User: The target is an HTH gntR-type domain-containing protein: MESVTNLREMVLAQLRSRIVSGEAAPGTIYSVPAVATEMGMSTTPVREALLELSRTGLVAPLRNRGFRVEAATPKDLENQFDVRIMLEAGALVAVARAGLTDAAPLIELADAVAAAVKAGNVADYIETDRRFHEALVSRANNPLLTRMIMDLRADMRLYGINSPEGLERQRASVSEHYEMIELAQTRQTEAIAALITRHIESWKPLLTAALQDVSAGSARARA

The starting binder is a nanobody, numbered sequentially rather than by an antibody scheme: QVQLQESGGGLVQPGGSLRLSCAASGSIEDFILNGWYRQTPGNQRELVATISANGFEYYADSLKGRFTISRENAENTVYLQMNSLKPEDTAIYYCKYIVWTSSGSLAYYWGQGTQVTVSS

The predicted pose of the binder on its target:
Amino acid sequence: MESVTNLREMVLAQLRSRIVSGEAAPGTIYSVPAVATEMGMSTTPVREALLELSRTGLVAPLRNRGFRVEAATPKDLENQFDVRIMLEAGALVAVARAGLTDAAPLIELADAVAAAVKAGNVADYIETDRRFHEALVSRANNPLLTRMIMDLRADMRLYGINSPEGLERQRASVSEHYEMIELAQTRQTEAIAALITRHIESWKPLLTAALQDVSAGSARARA
Amino acid sequence: QVQLQESGGGLVQPGGSLRLSCAASGSIEDFILNGWYRQTPGNQRELVATISANGFEYYADSLKGRFTISRENAENTVYLQMNSLKPEDTAIYYCKYIVWTSSGSLAYYWGQGTQVTVSS
């Protein structure tokens, strides 16, 4: 039998990705048996993954029907942006104050993001962007801070990321990753705080508008 | 192949101004990042300014307000306007490009450098 923990984490990552990307729209119902059949595994790791998604609020359990994908509110998204800016700016200021060393692994990750964007591969962009930011904030040497940042990022709704505006924002983000490395290496604490703040805030109008469109579409369909 | 040519350096008195240019020749498909750096003998290159693909500018904290980076996309040229120059600005100035070449490769280019000397 495959490791239940390994299989649980695979299911968790895949379902979270579908939910935050909007592939699984709000109101989508996941049944444990159907997901297990789809993924070619037993029901135990699937049920554990769905229970974890329920604890974080991405799904809600339905009596005798499985789990329903929850909608995020515009207020939820705004609160997430506010906290991310506080934590990520603090982390990157700490990195820059110390002076980033051994930047080659970060440059490799920035290159991987650039390649994903060039290829138009949004799933690869999401994964490589995640790896880049985790590696960079980890240089503040505070595992609690890293975990808090990455948990917040993992639950962000990314509706509209595939839109023309989303693709343009992804393209702009590539240069910003190289700038983060440069500013961190050269101890530019004020500049790096401004950069990460704009980096995060530049997504806000796009993702907020896309979230409102999904909500409006669901209300019309129910009417 | 992309080649970078810096120009506009020279000798200037304290308080003076210079405008550096960095022109790229060769086939560039897309820009990712342009930057200016400077180096004094025996020291590492230090950041002066960067300009992103969508035109946002970042400056070394100590240089904010005196230097301005800009880019003319039609000419594949990046500029550094340096005002209120001080003797400590004396250095070799280098431009840096991060680009997608027309062959689809991600590439990093540095200019050869242009000397700026500020002395009374």

Reply: Every structure and binding effect discussed here is computed, not measured.

User: The first design gives the binder glutamine in place of Asn54, threonine in place of Tyr58 and leucine in place of Trp100. On the target, Asn54 grazes Ala172, Tyr58 lies against Glu179, Leu183, Ala194 and Leu195 and hydrogen-bonds to Arg198, and Trp100 covers Ala114, Ala115 and Lys118. What happens?

Reply: It is expected to be a much weaker binder, so the start remains the incumbent, the best design so far. Gln54 meets target Ala172, but Thr58 keeps only Leu183, Leu100 hardly reaches the target, and the binder shifts. Lost packing may be responsible, though no single substitution can be blamed.

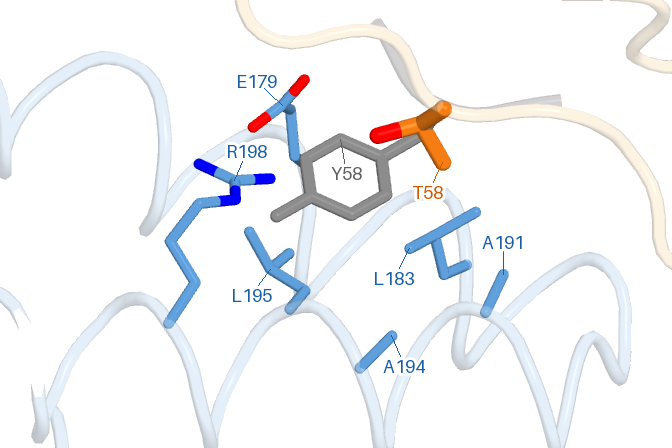
Threonine (new, orange) in place of Tyr58 (old, gray), with target Glu179, Leu183 and Arg198 (blue). In every panel, a dashed line is a polar contact in that particular model; the discussion ignores those that don't recur across predictions.

User: What about leucine in place of Ile32 and glutamate in place of Leu33? Both original CDR1 residues rest on target Tyr178, and Leu33 also touches Glu179.

Reply: A far weaker binder is expected, with no reliable placement on the target. A negative charge beside target Glu179 is a plausible cause.

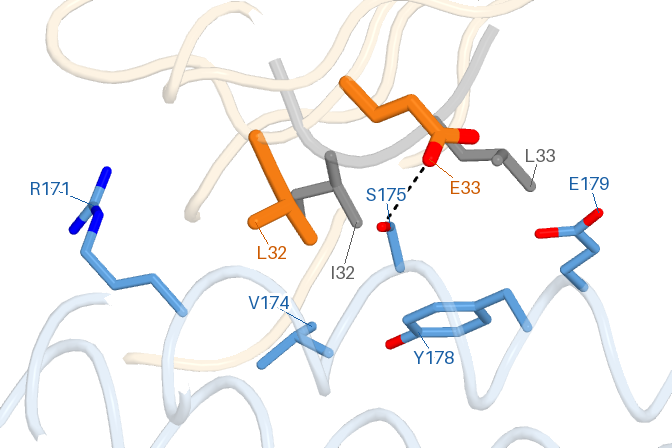
Leucine in place of Ile32 and glutamate in place of Leu33, with target Tyr178 and Glu179.

User: And glutamate in place of Asn54, with tryptophan in place of Tyr108? Asn54 skims target Ala172, while Tyr108, in CDR3, hydrogen-bonds to Asp111 and leans on Tyr178.

Reply: Predicted binding is much weaker. Glu54 hydrogen-bonds to target Ser175 but sits near the like-charged Glu168. Trp108 touches target Ile107 and Tyr178 without bonding to Asp111, and binder Ala53 loses its backbone hydrogen bond to Ser175. Repulsion and lost bonds may both contribute.

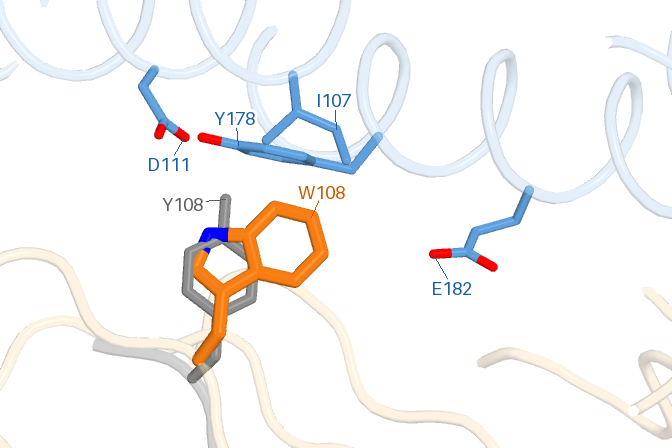
Tryptophan in place of Tyr108, with target Ile107, Asp111 and Tyr178.

User: Suppose CDR2 has glycine in place of Ala53 and phenylalanine in place of Tyr58. Ala53 bonds to target Ser175, and Tyr58 spans Glu179, Leu183 and Arg198.

Reply: That is expected to be a weaker binder. Gly53 makes no lasting contact, perhaps because glycine loosens the loop. Phe58 rests on target Leu183 and Ala191 but has no hydroxyl to offer the polar residues nearby.

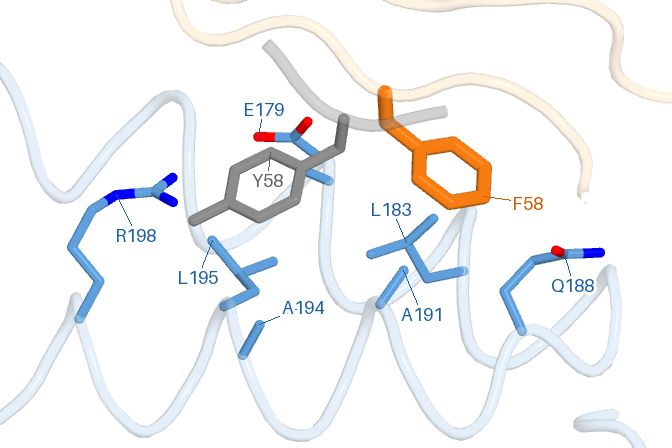
Phenylalanine in place of Tyr58, with target Leu183, Ala191 and Arg198.

User: How about phenylalanine in place of Leu33 and asparagine in place of Tyr58? Leu33 touches target Tyr178 and Glu179, and Tyr58 covers the patch around Leu183.

Reply: The expectation is a much weaker binder. Phe33 keeps the same partners, while Asn58 hydrogen-bonds to target Glu179 and Arg198 but leaves Leu183. Uncovering that hydrophobic residue may be costly, as may the added bulk at 33.

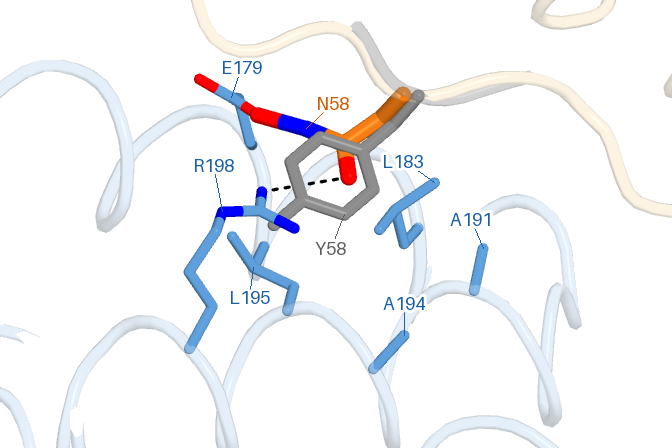
Asparagine in place of Tyr58, with target Glu179, Leu183 and Arg198.

User: Next is alanine in place of Ile32, which lies on target Tyr178, and threonine in place of Tyr58, over the Leu183 patch.

Reply: This design is expected to be a weaker binder. Ala32 makes a backbone hydrogen bond to target Ser175 but leaves Tyr178, and Thr58 bonds to Glu179 while touching Leu183. Losing the isoleucine's packing may matter, although contacts also rearrange elsewhere.

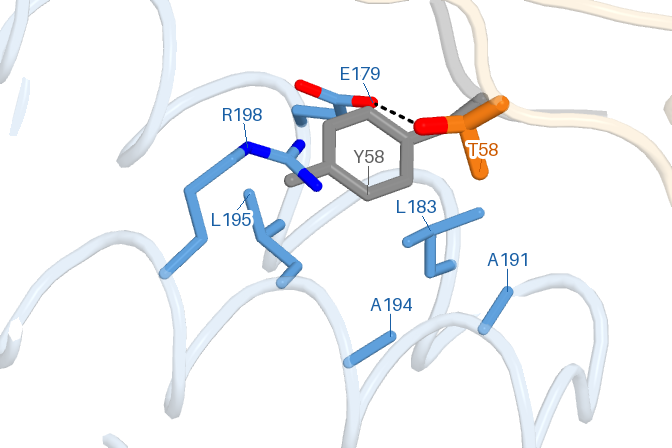
Threonine in place of Tyr58, with target Glu179 and Leu183.

User: What of threonine in place of Leu33 and tyrosine in place of Thr50? Leu33 contacts target Tyr178 and Glu179, and Thr50 hydrogen-bonds to Glu179.

Reply: Binding is predicted to weaken sharply. Thr33 keeps only target Glu179, while Tyr50 retains the hydrogen bond and adds Leu183. The large ring may displace its neighbours, since binder Tyr37 stops packing against target Glu182 and Ala53 loses its bond to Ser175.

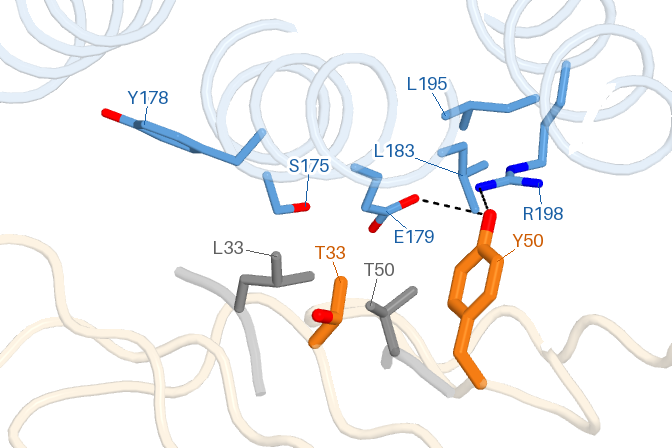
Tyrosine in place of Thr50 and threonine in place of Leu33, with target Tyr178, Glu179 and Leu183.

User: Consider threonine in place of Ile98 and alanine in place of Tyr108. Both originals touch target Tyr178, and Tyr108 also bonds to Asp111.

Reply: It is expected to be a far weaker binder, and its position on the target is uncertain. Shrinking both side chains probably removes hydrophobic cover from target Tyr178.

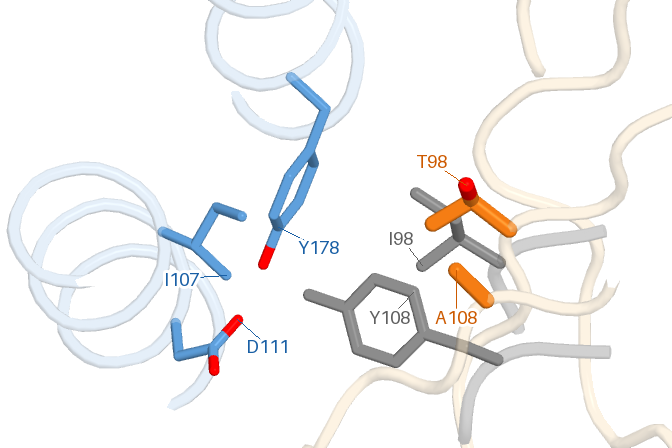
Alanine in place of Tyr108 and threonine in place of Ile98, with target Ile107, Asp111 and Tyr178.

User: And methionine in place of Ile51, with valine in place of both Phe56 and Tyr108? On the target, Ile51 brushes Glu179, Phe56 lies against Arg198, and Tyr108 contacts Asp111 and Tyr178.

Reply: Again a much weaker binder is expected. No dependable complex emerges, so blaming the two missing aromatic rings is only an inference.

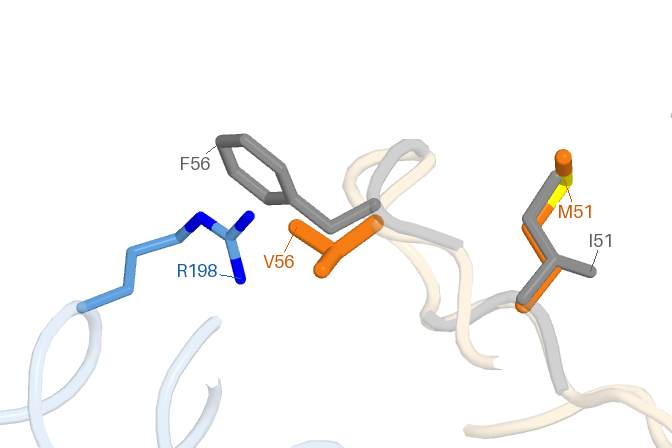
Valine in place of Phe56 and methionine in place of Ile51, overlaid on the incumbent's pose, with target Arg198.

User: What about threonine in place of Tyr58 and isoleucine in place of Val99? Tyr58 covers the target's Leu183 patch and bonds to Arg198, while Val99 has no consistent contact.

Reply: This is expected to be a stronger binder, and both substitutions pass into the new incumbent. Thr58 hydrogen-bonds to target Glu179 and touches Leu183, a pairing that suits its hydroxyl and methyl groups. Ile99 has no steady partner but might support the shape of CDR3. Thr58 also appears in two designs predicted to be weaker, so the contacts alone don't explain the gain.

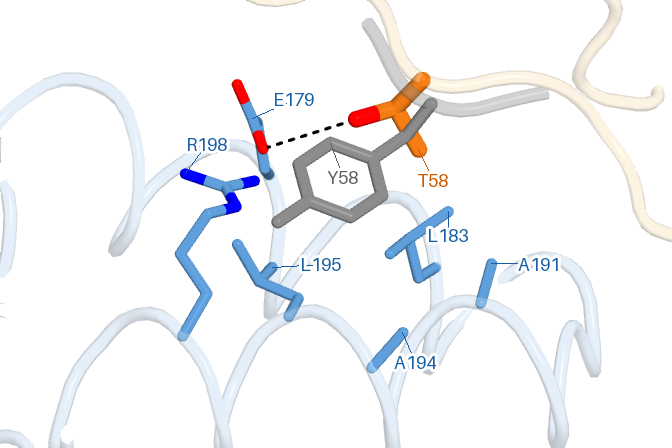
Threonine in place of Tyr58, with target Glu179, Leu183 and Arg198.

User: On that incumbent, take tyrosine in place of Phe56, tryptophan in place of Thr58 and threonine in place of Ile98. Phe56 meets target Arg198, Thr58 meets Glu179 and Leu183, and Ile98 meets Tyr178.

Reply: The prediction is a far weaker binder with no trustworthy placement. Tryptophan may fit poorly at 58, and threonine at 98 offers target Tyr178 less hydrophobic surface.

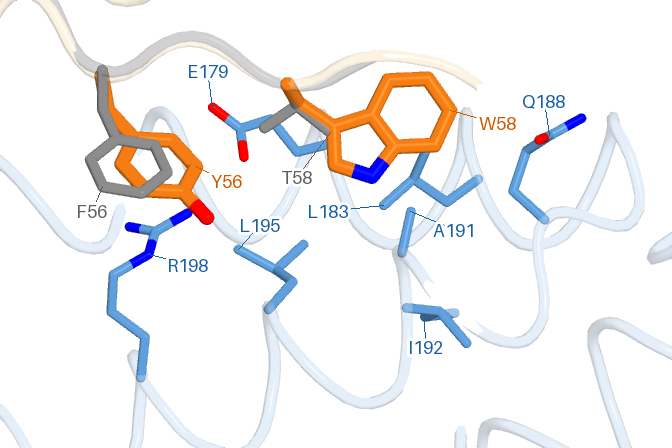
Tryptophan in place of Thr58 and tyrosine in place of Phe56, overlaid on the incumbent's pose, with target Glu179, Leu183 and Arg198.

User: How about tryptophan in place of both Glu29 and Ile98, and asparagine in place of Tyr108? Glu29 forms a salt bridge with target Lys118, Ile98 touches Tyr178, and Tyr108 now hydrogen-bonds to both Asp111 and Tyr178.

Reply: It is expected to be a much weaker binder. Trp98 reaches target Tyr178 and Glu182, but Trp29 only grazes Lys118 and Asn108 has no stable contact. The lost salt bridge and tyrosine contacts probably outweigh the added surface.

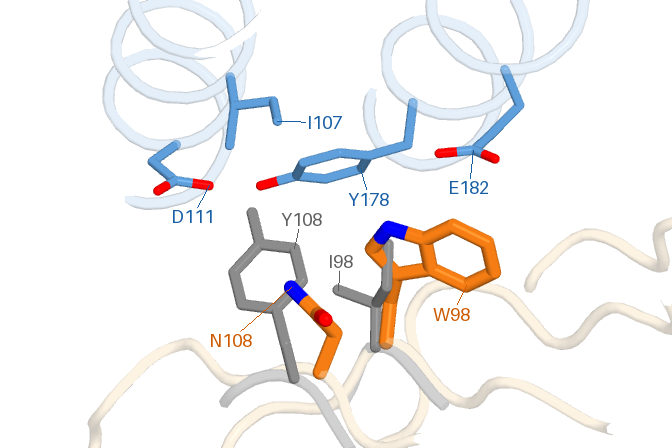
Asparagine in place of Tyr108 and tryptophan in place of Ile98, with target Asp111, Tyr178 and Glu182.

User: Suppose the binder has tryptophan in place of Phe56, methionine in place of Thr58 and phenylalanine in place of Ile98. Their target partners are, in turn, Arg198, Glu179 with Leu183, and Tyr178.

Reply: Expected binding falls a long way. The new rings keep those partners, but Met58 moves to target Ala191 and Leu195, and binder Ile32 and Ala53 lose their backbone bonds to Ser175. The larger side chains may keep the loops from seating closely.

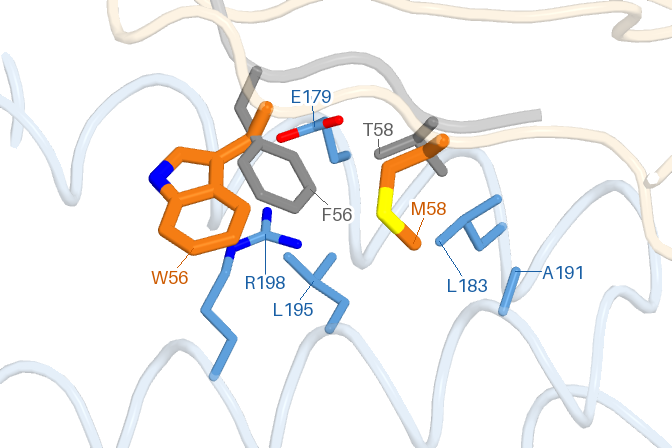
Methionine in place of Thr58 and tryptophan in place of Phe56, with target Ala191, Leu195 and Arg198.

User: And phenylalanine in place of Asn54, with valine in place of Tyr108? Asn54 just reaches target Ala172, and Tyr108 engages Asp111 and Tyr178.

Reply: A far weaker binder is expected, without a credible bound arrangement. Every design replacing Tyr108 so far fares badly, which suggests the tyrosine matters, though it never changes alone.

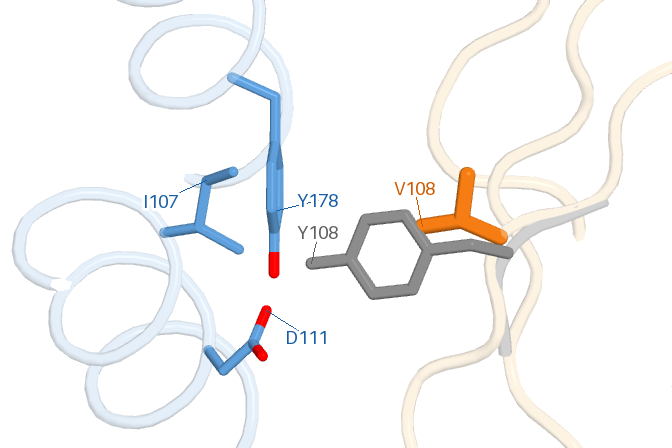
Valine in place of Tyr108, overlaid on the incumbent's pose, with target Ile107, Asp111 and Tyr178.

User: What of threonine in place of Ser52, lysine in place of Ser105 and serine in place of Leu106? Ser52 skims target Ser175 and Glu179, Ser105 has no regular partner, and Leu106 rests on Asp111.

Reply: This design is expected to be a stronger binder and becomes the incumbent, with all three substitutions. Thr52 settles against target Ser175, and Lys105 lightly touches Asp111. Ser106 hydrogen-bonds to Asp111 through both backbone and side chain, and contacts Tyr178. A polar partner probably suits that aspartate better than leucine, though no substitution is isolated. Meanwhile, binder Tyr108 gives up its bond to Asp111, and Asp30 takes over from Glu29 in the salt bridge to target Lys118.

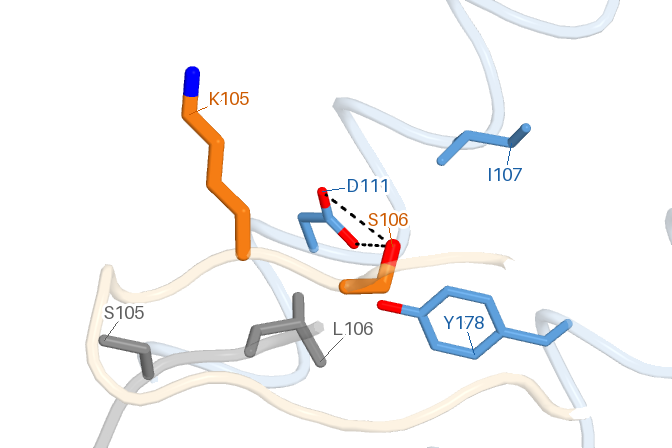
Serine in place of Leu106 and lysine in place of Ser105, with target Ile107, Asp111 and Tyr178.

User: Next come leucine in place of Ile32, asparagine in place of Ala53 and tyrosine in place of Trp100. Ile32 and Ala53 bond to target Ser175, Ile32 also touches Tyr178, and Trp100 covers Asp111, Ala114, Ala115 and Lys118.

Reply: It is expected to be a comparable binder, so the incumbent stays. Leu32 keeps the same contacts, Asn53 adds a bond to the backbone of target Arg171, and Tyr100 covers the same patch except Asp111. Keeping both Ser175 bonds and an aromatic ring may explain why little changes.

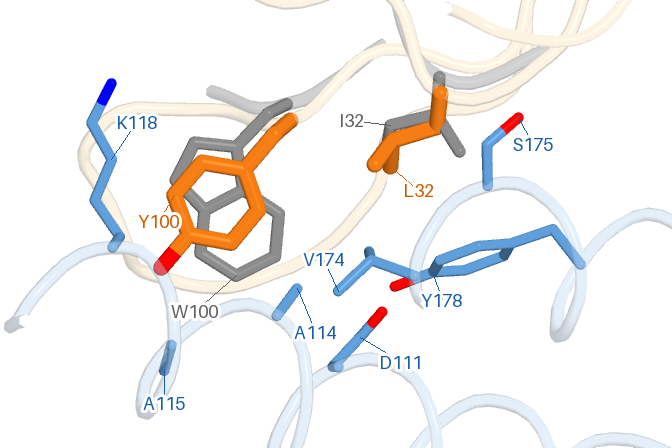
Tyrosine in place of Trp100 and leucine in place of Ile32, with target Ala114, Ala115, Lys118, Ser175 and Tyr178.

User: And phenylalanine in place of both Ala53 and Tyr59? Ala53 bonds to target Ser175, and Tyr59 brushes Ala191.

Reply: The expected result is a much weaker binder that cannot be placed reliably. Since asparagine appears tolerated at 53, a bulky ring may exceed the room there, but this is conjecture.

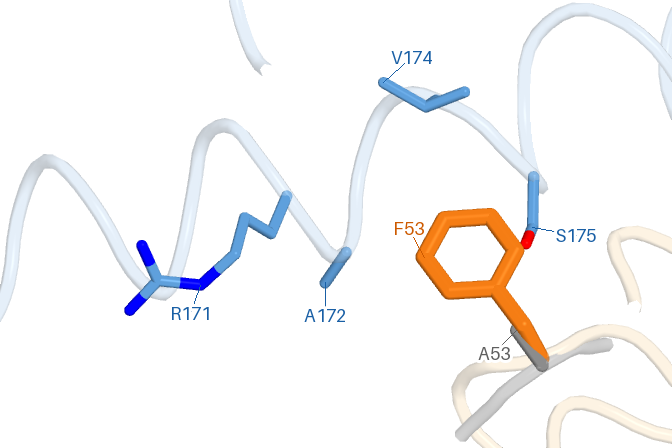
Phenylalanine in place of Ala53, overlaid on the incumbent's pose, with target Arg171, Ala172 and Ser175.

User: Which design is best overall?

Reply: The best has threonine in place of Ser52 and Tyr58, isoleucine in place of Val99, lysine in place of Ser105 and serine in place of Leu106. It is expected to be a much stronger binder than the start, and its interface is modelled with confidence.

Its sequence is: QVQLQESGGGLVQPGGSLRLSCAASGSIEDFILNGWYRQTPGNQRELVATITANGFETYADSLKGRFTISRENAENTVYLQMNSLKPEDTAIYYCKYIIWTSSGKSAYYWGQGTQVTVSS

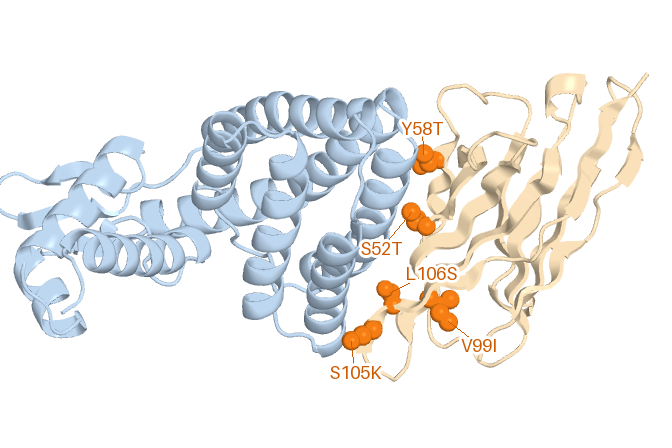
The final complex, with the target pale blue, the binder pale orange and the side chains that differ from the start as orange spheres.

User: What does this target want from a binder?

Reply: The predictions favor polar partners for the acidic residues on its helices: binder Ser106 for target Asp111, Thr50 and Thr58 for Glu179, and Tyr37 and Lys96 for Glu182. An acidic CDR1 residue pairs with target Lys118, while the binder's unaltered framework residues Leu47, Asp61 and Lys64 hold the stretch from Thr186 to Ala191.

They also favor medium-sized aliphatic side chains at binder positions 32, 33 and 98, around target Tyr178 and Glu179. Aromatic rings suit position 56 against target Arg198 and position 100 over Ala114 and Ala115, and tyrosine looks worth keeping at 108. The binder's backbone at 32 and 53 should stay within hydrogen-bonding reach of target Ser175.

The predictions disfavor glutamate near the target's acidic residues, larger rings at binder positions 33, 50, 53 or 98, and stripping the packing around target Tyr178. Because every design combines substitutions, each of these preferences is an inference.